Q: The target is an SH3 domain-containing protein from Ktedonobacterales: MNRPQADPRRTCHVTKDYQASSPDPISVEAYESFAVSEKRSAWEDNPAWIWVWCTDQRGKSGWMPKNIIHMDADTKVGMTSSAYNAIELTVTVGQKLTIEHEESGWYWCYDQLGNHGWVPISHVLILS

The starting antibody Fv, with each chain numbered sequentially, is: VH: QVQLQQSGPRLVRPSQTLSLTCAISGDSVKKTTAIWSWIRQSPSRGLEWLGRTLYIDKWVNKYAVSVESRITVNPDTSRNQFTLQLNSVTPEDTALYYCARIDTEDMGRGIFDYWGQGTLVTVSS VL: QSALTQPASVSGSPGQSITISCTGTSSDIGYGSYVHWYQQHPDKAPKVLLYEDSKRPSGVSSRFSGSKSGNTASLTISGLQAEDQADYHCQSYGSPDEYVFGGGTKLTVL

Folding the sequences together gives this model.
Amino acid sequence: MNRPQADPRRTCHVTKDYQASSPDPISVEAYESFAVSEKRSAWEDNPAWIWVWCTDQRGKSGWMPKNIIHMDADTKVGMTSSAYNAIELTVTVGQKLTIEHEESGWYWCYDQLGNHGWVPISHVLILS
Amino acid sequence: QVQLQQSGPRLVRPSQTLSLTCAISGDSVKKTTAIWSWIRQSPSRGLEWLGRTLYIDKWVNKYAVSVESRITVNPDTSRNQFTLQLNSVTPEDTALYYCARIDTEDMGRGIFDYWGQGTLVTVSS
Amino acid sequence: QSALTQPASVSGSPGQSITISCTGTSSDIGYGSYVHWYQQHPDKAPKVLLYEDSKRPSGVSSRFSGSKSGNTASLTISGLQAEDQADYHCQSYGSPDEYVFGGGTKLTVL
């Protein structure tokens, strides 16, 4: 018998303000091609949290987690198996967020108004 | 060093097609981290972005809404250049035309870091 | 005409400071959008002066500074010099599929 998967919605509390950096960054659908640059950044100097600067077919650029990119090294064309949006969420101390998933030191969250975006893990505290 | 060299006619009659060429040296028009654009400048409208071409796994063009029905930007990899074609011109299209590059790896997003020398195009009877 | 509003002209004397404003919609400037500034001397193409609101490329004097508040970006030039006489353009990177420029500001050094 297949059980329905539980929906373990984690919530968190903002402990440090964060200001989103770009309102319209790279946004790709699953298997949509994008350009992968040579530019890399390690979030909080963590070598496991590598982000890669990429550009979509709209010409919009942003950071993508290296872990999700499938790239042809010769052409520098990348794809992801799921949709990805680099948009960040502006948050203030005390705000409650719902966490959908985590990637390379950030949570993909949404607020009580339904706005969604990335928030640094270091800026929130998980609630039980 | 990247250089953008423009060429094309300086006088065009109304209802005709304006065609300009931007030849690229020190870079490749097919470079996946570069976006190649046309921009014009007039006293009444200042700087106005017209359109661009971008290569990822195919050429992807985008045009400003104000001209999208009349404009084409064509890359040419064999000559390492890209062209502007603006159809059905009127005196309102009289302007100083520039080609320009965005490097998606360097300096901030959406910045034009190299410009051609400019071509003043007059649309007049 | 232009989507971003700049004063048509400003003037100042050598050694003074001046500020050039650039005002747009919240989607063009105030919603986390970046604003870039270009300097254009007569008969020359624009060149990058400031990027991402306030960052200076290598070789640009620290007399040039930028800020952004609400829907207004500002370019400040301190210690005006004769060579600063030029046109100054703001540009936003926030429109969905377009690059938006201000109308330009002519700076006269008296």
């Amino acid at each position: 018998m297949n059980r329905p998967q539980a929906d373990p919605r984690r919530t968190c509390h903002v402990t440090k303000d964060y200001q989103a950096s770009s309102p319209d960054p790279i946004s790709v659908e699953a298997y949509e091609s994008f350009a992968v640059s040579e530019k890399r950044s390690a979030w909080e100097d963590n070598p496991a949290w590598i982000w890669v600067w990429c550009t979509d077919q709209r010409g919009k650029s942003g950071w993508m987690p290296k872990n999700i990119i499938h790239m042809d090294a010769d052409t520098k064309v990348g794809m992801t198996s799921s949709a990805y949006n680099a948009i960040e969420l502006t948050v203030t101390v005390g705000q409650k967020l719902t966490i959908e998933h985590e990637e390379s030191g950030w949570y993909w969250c949404y607020d009580q108004l339904g706005n969604h975006g990335w928030v640094p893990i270091s800026h929130v505290l998980i609630l039980s | 060093q990247v250089q953008l060299q423009q060429s094309g006619p300086r006088l065009v009659r109304p209802s005709q097609t304006l065609s300009l060429t931007c030849a690229i040296s020190g870079d490749s028009v097919k470079k996946t981290t570069a976006i190649w654009s046309w921009i014009r400048q007039s006293p009444s409208r200042g700087l106005e972005w017209l359109g661009r071409t971008l290569y990822i796994d195919k050429w992807v063009n985008k045009y400003a809404v104000s001209v999208e029905s009349r404009i084409t930007v064509n890359p040419d990899t064999s000559r390492n250049q890209f062209t502007l074609q603006l159809n059905s011109v009127t005196p309102e299209d009289t302007a100083l035309y520039y080609c320009a590059r965005i490097d998606t790896e360097d300096m901030g997003r959406g910045i034009f870091d190299y410009w051609g020398q400019g071509t003043l195009v007059t649309v007049s009877s | 005409q232009s989507a971003l509003t700049q004063p048509a002209s400003v003037s100042g004397s050598p050694g003074q400071s001046i500020t050039i404003s650039c005002t747009g919609t919240s989607s063009d400037i105030g919603y986390g959008s970046y604003v870039h500034w270009y300097q254009q001397h007569p008969d020359k193409a624009p060149k990058v002066l400031l990027y991402e609101d306030s960052k200076r490329p290598s070789g640009v004097s620290s007399r040039f500074s930028g800020s952004k508040s609400g829907n207004t970006a500002s370019l400040t030039i301190s210690g005006l010099q004769a060579e600063d006489q030029a046109d100054y353009h703001c540009q936003s990177y926030g429109s969905p599929d377009e690059y938006v420029f201000g109308g330009g500001t002519k700076l006269t050094v008296l």

A: All structures and outcomes here are computed predictions, not measurements, and real binding may differ.

Q: The first step changes light aspartate 97 to arginine, in CDR-L3. How does it fare?

A: It ranks far lower than the start. Light Asp97 has no consistent contact with the target in the starting design, and the arginine variant cannot be placed reliably. Reversing the charge may be the problem, but the contacts here do not explain the result.

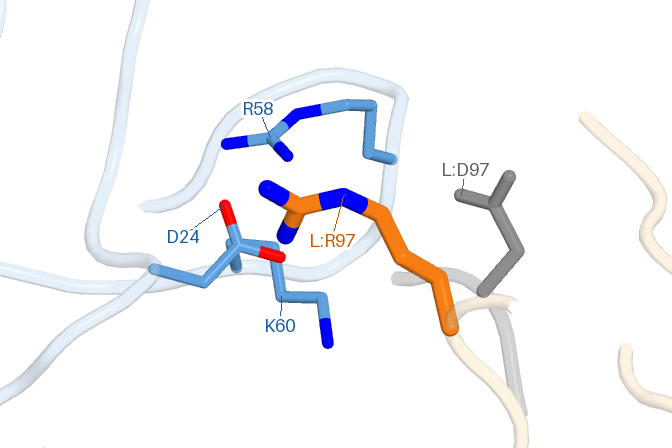
Light aspartate 97 to arginine, overlaid on the earlier pose, with the old side chain gray, the new one orange, and target Asp24, Arg58 and Lys60 blue. Throughout, dashed lines are the polar contacts of just the one model drawn; the text counts only contacts that most of the models share.

Q: What about light serine 33 to tyrosine, in CDR-L1?

A: That is a predicted gain, and it becomes the best design so far. The serine only grazes target Pro23, whereas the tyrosine rests against both Pro23 and Asp24. Aromatic rings often sit well on proline, which plausibly helps. Elsewhere, heavy Arg109 gains a hydrogen bond to the backbone of target Ser61, and light Tyr93 loses one to the backbone of target Gly59.

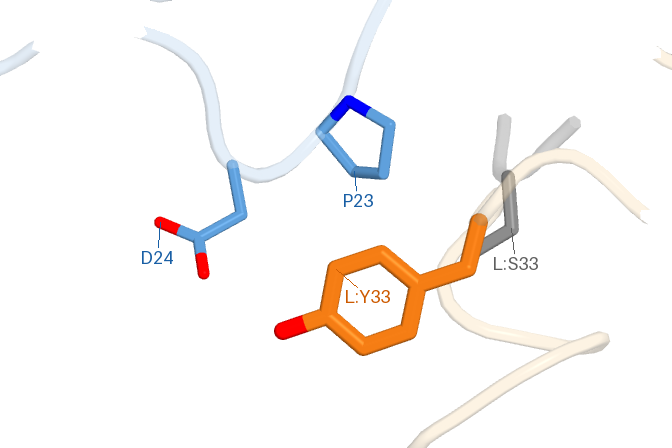
Light serine 33 to tyrosine, beside target Pro23 and Asp24.

Q: With that tyrosine kept, what does heavy arginine 109 to glutamate do in CDR-H3?

A: It ranks higher and is carried forward. The arginine lies against target Trp53 and hydrogen-bonds to the backbone of target Ser61. Glutamate also bonds to that backbone, while touching target Lys60 and Ser61 and forming a salt bridge with the lysine. A negative charge may suit this neighborhood better, even though heavy Glu105 loses hydrogen bonds to target Ser37 and Lys39.

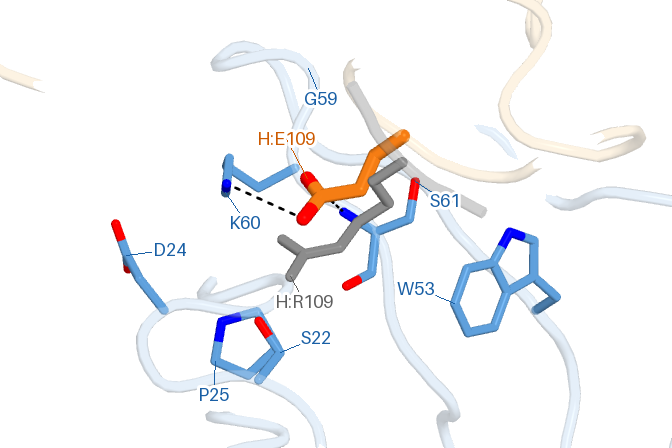
Heavy arginine 109 to glutamate, with target residues including Trp53, Lys60 and Ser61.

Q: How does heavy threonine 32 to isoleucine, in CDR-H1, compare?

A: The calculation favors it, making this the best design so far. Threonine only skims target Ala35, Thr75 and Lys76, while isoleucine settles against Ala35, Lys76 and Val77 on the target's strands. The larger, nonpolar side chain probably makes a better match for alanine, valine and the hydrocarbon stretch of lysine.

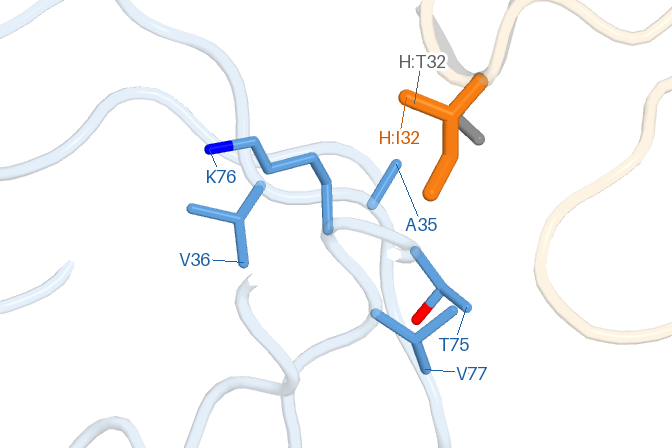
Heavy threonine 32 to isoleucine, near target Ala35, Thr75, Lys76 and Val77.

Q: And if the next step changes heavy glutamate 109 to arginine, restoring the original residue?

A: It ranks lower, so glutamate stays. Both residues hydrogen-bond to the backbone of target Ser61. Arginine trades packing against that serine for contact with target Trp53 and a hydrogen bond to target Ser22. Heavy Glu105 gains a bond to the backbone of target Lys39, and heavy Asp57 loses touch with target Val77. Both comparisons favor glutamate, but its salt bridge is absent from the best design so far, so that pairing may not be the whole reason.

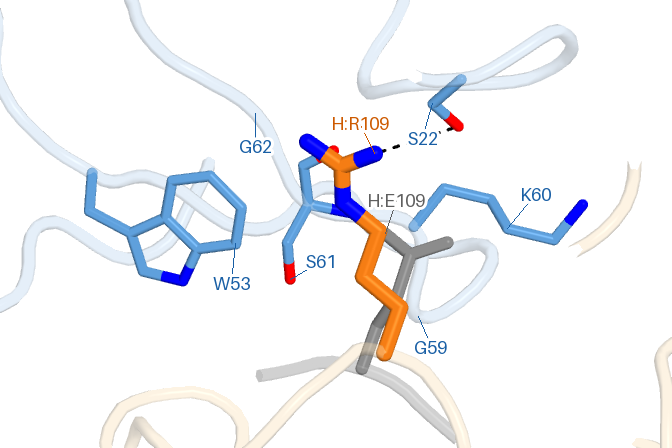
Heavy glutamate 109 to arginine, with target Ser22, Trp53, Lys60 and Ser61.

Q: What comes of heavy threonine 104 to serine, also in CDR-H3?

A: The result is a predicted loss. Either residue hydrogen-bonds to target Thr55 and, through its own backbone, to target Trp53. Serine lacks threonine's methyl group, however, and no longer nestles against Thr55. Heavy Glu109 also loses its bond to the backbone of target Ser61. The methyl seems to supply a close fit that hydrogen bonds alone cannot replace.

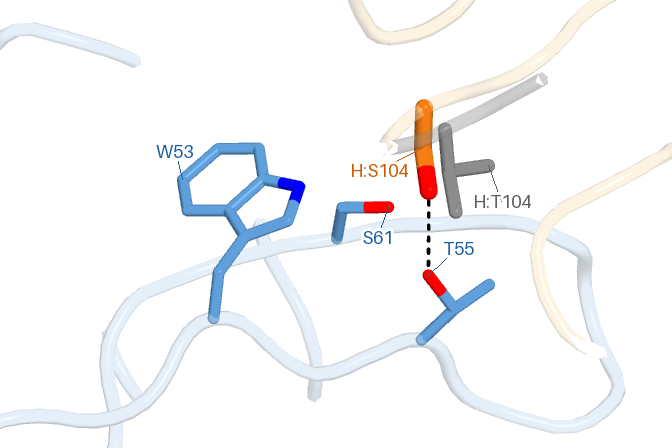
Heavy threonine 104 to serine, with target Trp53, Thr55 and Ser61.

Q: Back in CDR-L1, how does light tyrosine 33 to methionine do?

A: It is disfavored. In the best design so far, the tyrosine covers target Pro23 and Asp24 and also hydrogen-bonds to the aspartate. Methionine keeps only the proline contact, and light Tyr31 loses its own contact with that proline. A flexible nonpolar chain apparently cannot stand in for a ring carrying a hydroxyl.

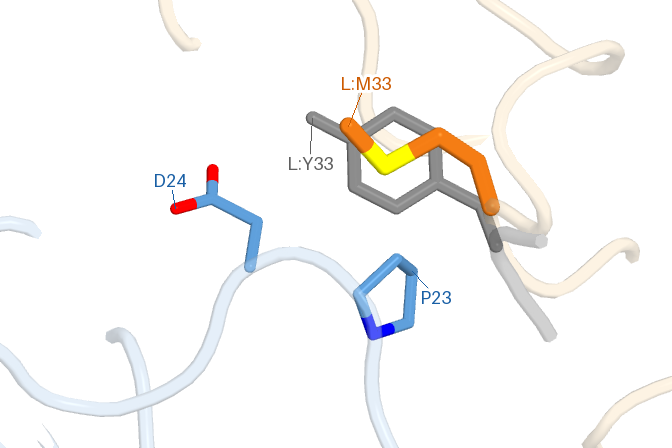
Light tyrosine 33 to methionine, beside target Pro23 and Asp24.

Q: What about the neighboring mutation, light glycine 32 to leucine?

A: This variant ranks lower. Glycine just brushes target Pro23, and leucine finds no lasting contact despite its size. Meanwhile, light Tyr33 loses its hydrogen bond to target Asp24. Glycine permits backbone shapes that other residues resist, so replacing it may disturb how the loop presents the tyrosine.

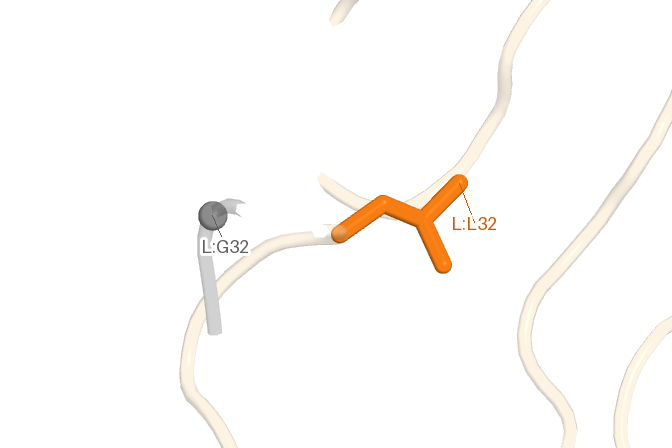
Light glycine 32 to leucine, with the old binder overlaid on the new pose and no target residue near enough to draw.

Q: In CDR-H2, what happens on changing heavy isoleucine 56 to serine?

A: There is a large predicted loss. The isoleucine spans a broad patch made of target Ser33, Phe34, Ala35, Gln57 and Val77. With serine, no dependable arrangement of the complex emerges, so its contacts cannot be described. A small polar side chain presumably leaves too much of this partly hydrophobic surface uncovered.

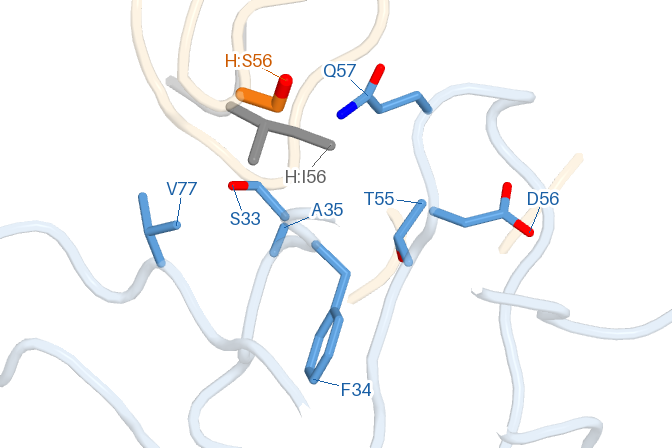
Heavy isoleucine 56 to serine, overlaid on the earlier pose, with target Ser33, Phe34, Ala35, Gln57 and Val77.

Q: And heavy leucine 54 to tryptophan, in the same loop?

A: It ranks far lower. Leucine makes only glancing contact with target Asp56, Gln57 and Gly59. Tryptophan presses against target Ala35, Thr55, Asp56 and Gln57, and light Tyr93 picks up contacts with target Arg58, Gly59 and Lys60. But heavy Arg52 loses its hydrogen bond to the backbone of target Gln57, and heavy Ile56 comes away from target Ser33 and Ala35. The bulky ring appears to displace interactions that matter more than those it adds.

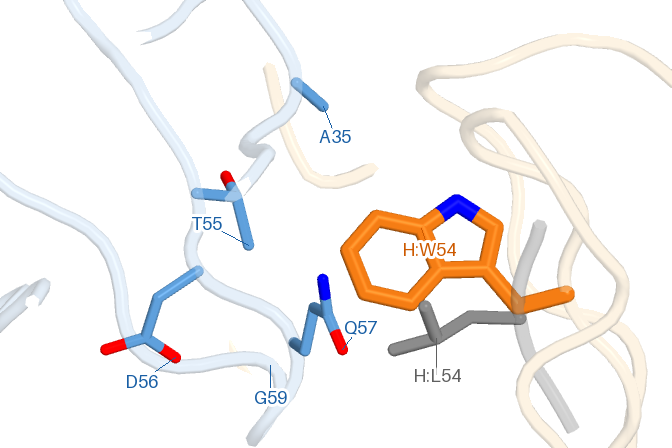
Heavy leucine 54 to tryptophan, among target Ala35, Thr55, Asp56, Gln57 and Gly59.

Q: Where does light glycine 32 to glutamate rank?

A: Lower than the best design so far. Glutamate makes fuller contact with target Pro23 than glycine does, but light Tyr31 loses that proline, and light Tyr33 loses both its packing and its hydrogen bond with target Asp24. Repulsion from the aspartate could contribute. Since uncharged leucine costs the same hydrogen bond, though, the likelier shared cause is having a side chain here at all.

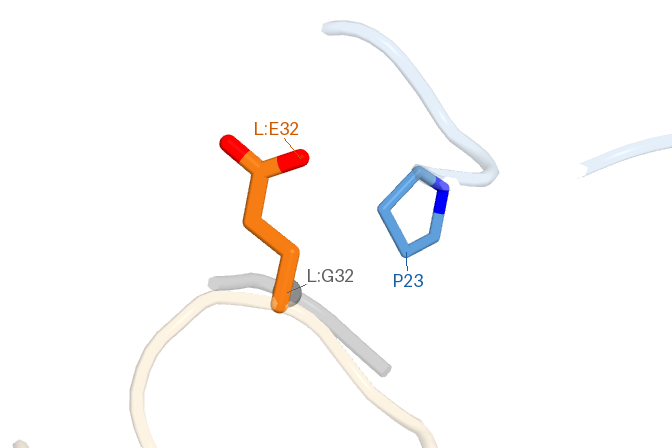
Light glycine 32 to glutamate, next to target Pro23.

Q: What does the calculation make of heavy threonine 104 to tryptophan?

A: It strongly disfavors the mutation. Threonine fits against target Thr55 and hydrogen-bonds to both it and target Trp53, whereas the tryptophan variant has no trustworthy placement. Taken with the serine result, this suggests a snug site that serine underfills and tryptophan overfills.

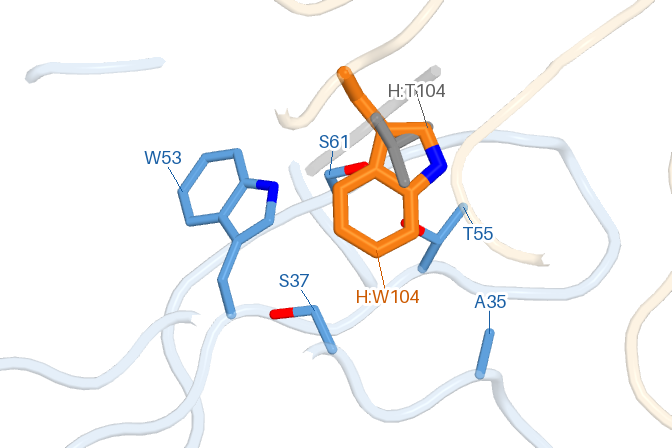
Heavy threonine 104 to tryptophan, overlaid on the earlier pose, with target residues including Trp53, Thr55 and Ser61.

Q: How about heavy valine 60 to phenylalanine, in CDR-H2?

A: The ranking is essentially unchanged, and valine is kept. Both side chains lean on target Gln57, and the ring finds no additional partner. The position seems to have room for extra bulk without rewarding it.

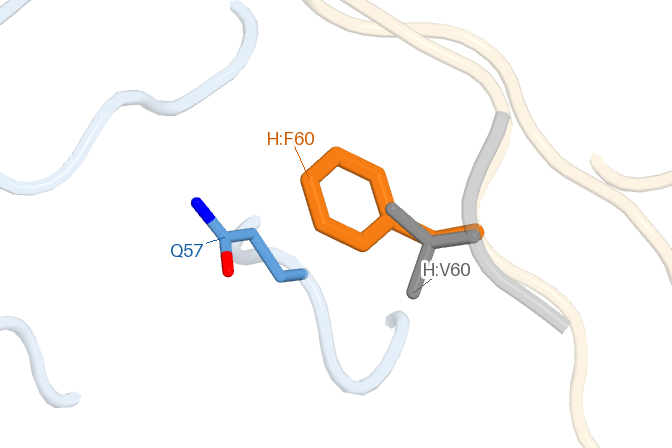
Heavy valine 60 to phenylalanine, beside target Gln57.

Q: What follows from light tyrosine 33 to tryptophan?

A: A predicted loss. Tryptophan still covers target Pro23 and Asp24 and reaches target Lys60 too, but it lacks the hydrogen bond to Asp24. Elsewhere, heavy Ile56 gains contact with target Asp56, light Asp97 no longer sits near the like-charged target Asp24, and heavy Arg52 loses its bond to the backbone of target Gln57. The changes are mixed, but the comparisons with serine, methionine and tryptophan together suggest that tyrosine's ring size and hydroxyl suit this spot.

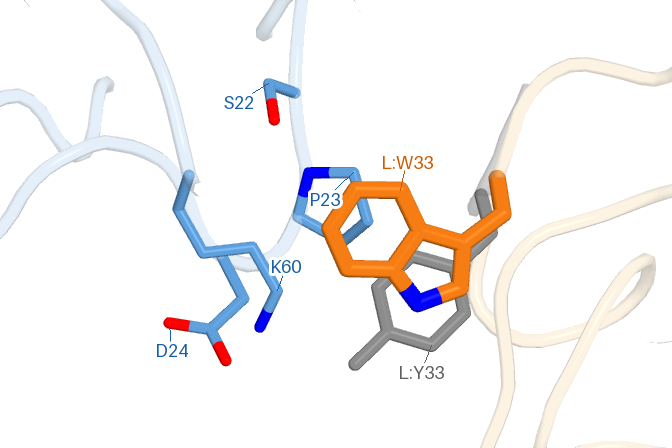
Light tyrosine 33 to tryptophan, with target Ser22, Pro23, Asp24 and Lys60.

Q: Returning to CDR-H2, how does heavy leucine 54 to tyrosine fare?

A: It ranks far lower. Leucine lightly touches target Asp56, Gln57 and Gly59, while the tyrosine variant's position on the target is too uncertain to interpret. Given the tryptophan result at this position, there is probably too little space for a large aromatic ring.

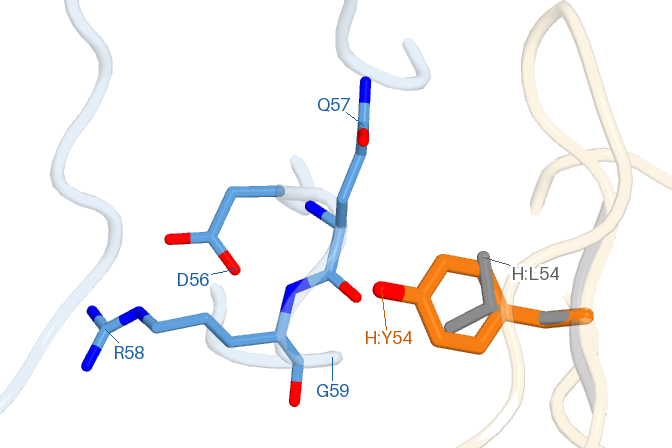
Heavy leucine 54 to tyrosine, overlaid on the earlier pose, with target Asp56, Gln57, Arg58 and Gly59.

Q: And heavy isoleucine 56 to tyrosine?

A: That brings a large predicted loss. Isoleucine fits the patch around target Phe34, Ala35 and Val77, but with tyrosine the prediction settles on no convincing complex. Both a smaller and a larger replacement fare badly, which points to a need for isoleucine's shape and nonpolar character.

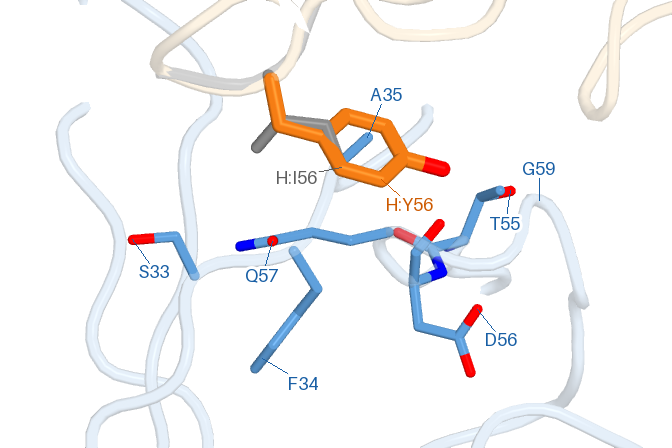
Heavy isoleucine 56 to tyrosine, overlaid on the earlier pose, with target Ser33, Phe34, Ala35 and Gln57.

Q: Which design is best overall?

A: The one combining light serine 33 to tyrosine, heavy arginine 109 to glutamate and heavy threonine 32 to isoleucine. It ranks far higher than the start, and its interface is predicted with confidence.

Its sequence is: VH: QVQLQQSGPRLVRPSQTLSLTCAISGDSVKKITAIWSWIRQSPSRGLEWLGRTLYIDKWVNKYAVSVESRITVNPDTSRNQFTLQLNSVTPEDTALYYCARIDTEDMGEGIFDYWGQGTLVTVSS VL: QSALTQPASVSGSPGQSITISCTGTSSDIGYGYYVHWYQQHPDKAPKVLLYEDSKRPSGVSSRFSGSKSGNTASLTISGLQAEDQADYHCQSYGSPDEYVFGGGTKLTVL

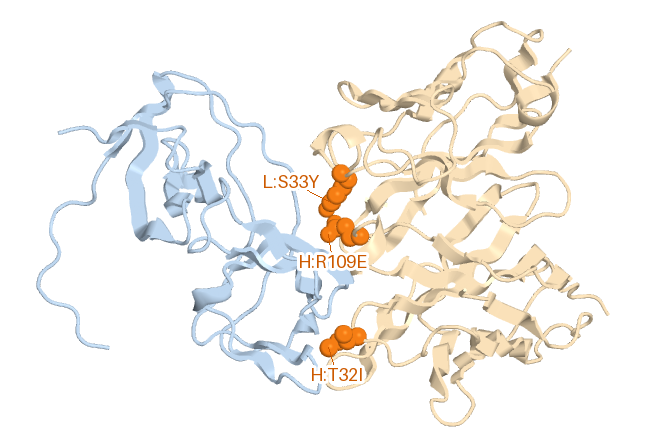
The whole final complex, with the target pale blue, the binder pale orange and the side chains that differ from the start as orange spheres.

Q: What does this target want from a binder?

A: On the target's strands, the predictions favor branched nonpolar side chains, with heavy Ile32 and Ile56 sharing the patch around target Ala35 and Val77. Heavy Arg52 supplies hydrogen bonds to the backbone of target Gln57 and Arg58. In CDR-H3, they favor threonine at heavy 104, which both packs and bonds with target Thr55, and glutamate over arginine at heavy 109, beside target Ser61.

Along the target loop from Ser21 to Asp24, light Tyr31, Tyr33 and Tyr34 carry the contacts, with glycine preferred at light 32. Light Asp97 forms salt bridges with target Arg58 and Lys60 in the final design, despite lying near target Asp24, which may explain why arginine is disfavored there.

The predictions argue against large aromatic rings at heavy 54, 56 and 104, against shrinking heavy 56 or 104 to serine, and against mutations that add contacts at one position while pushing well-placed neighbors off the target.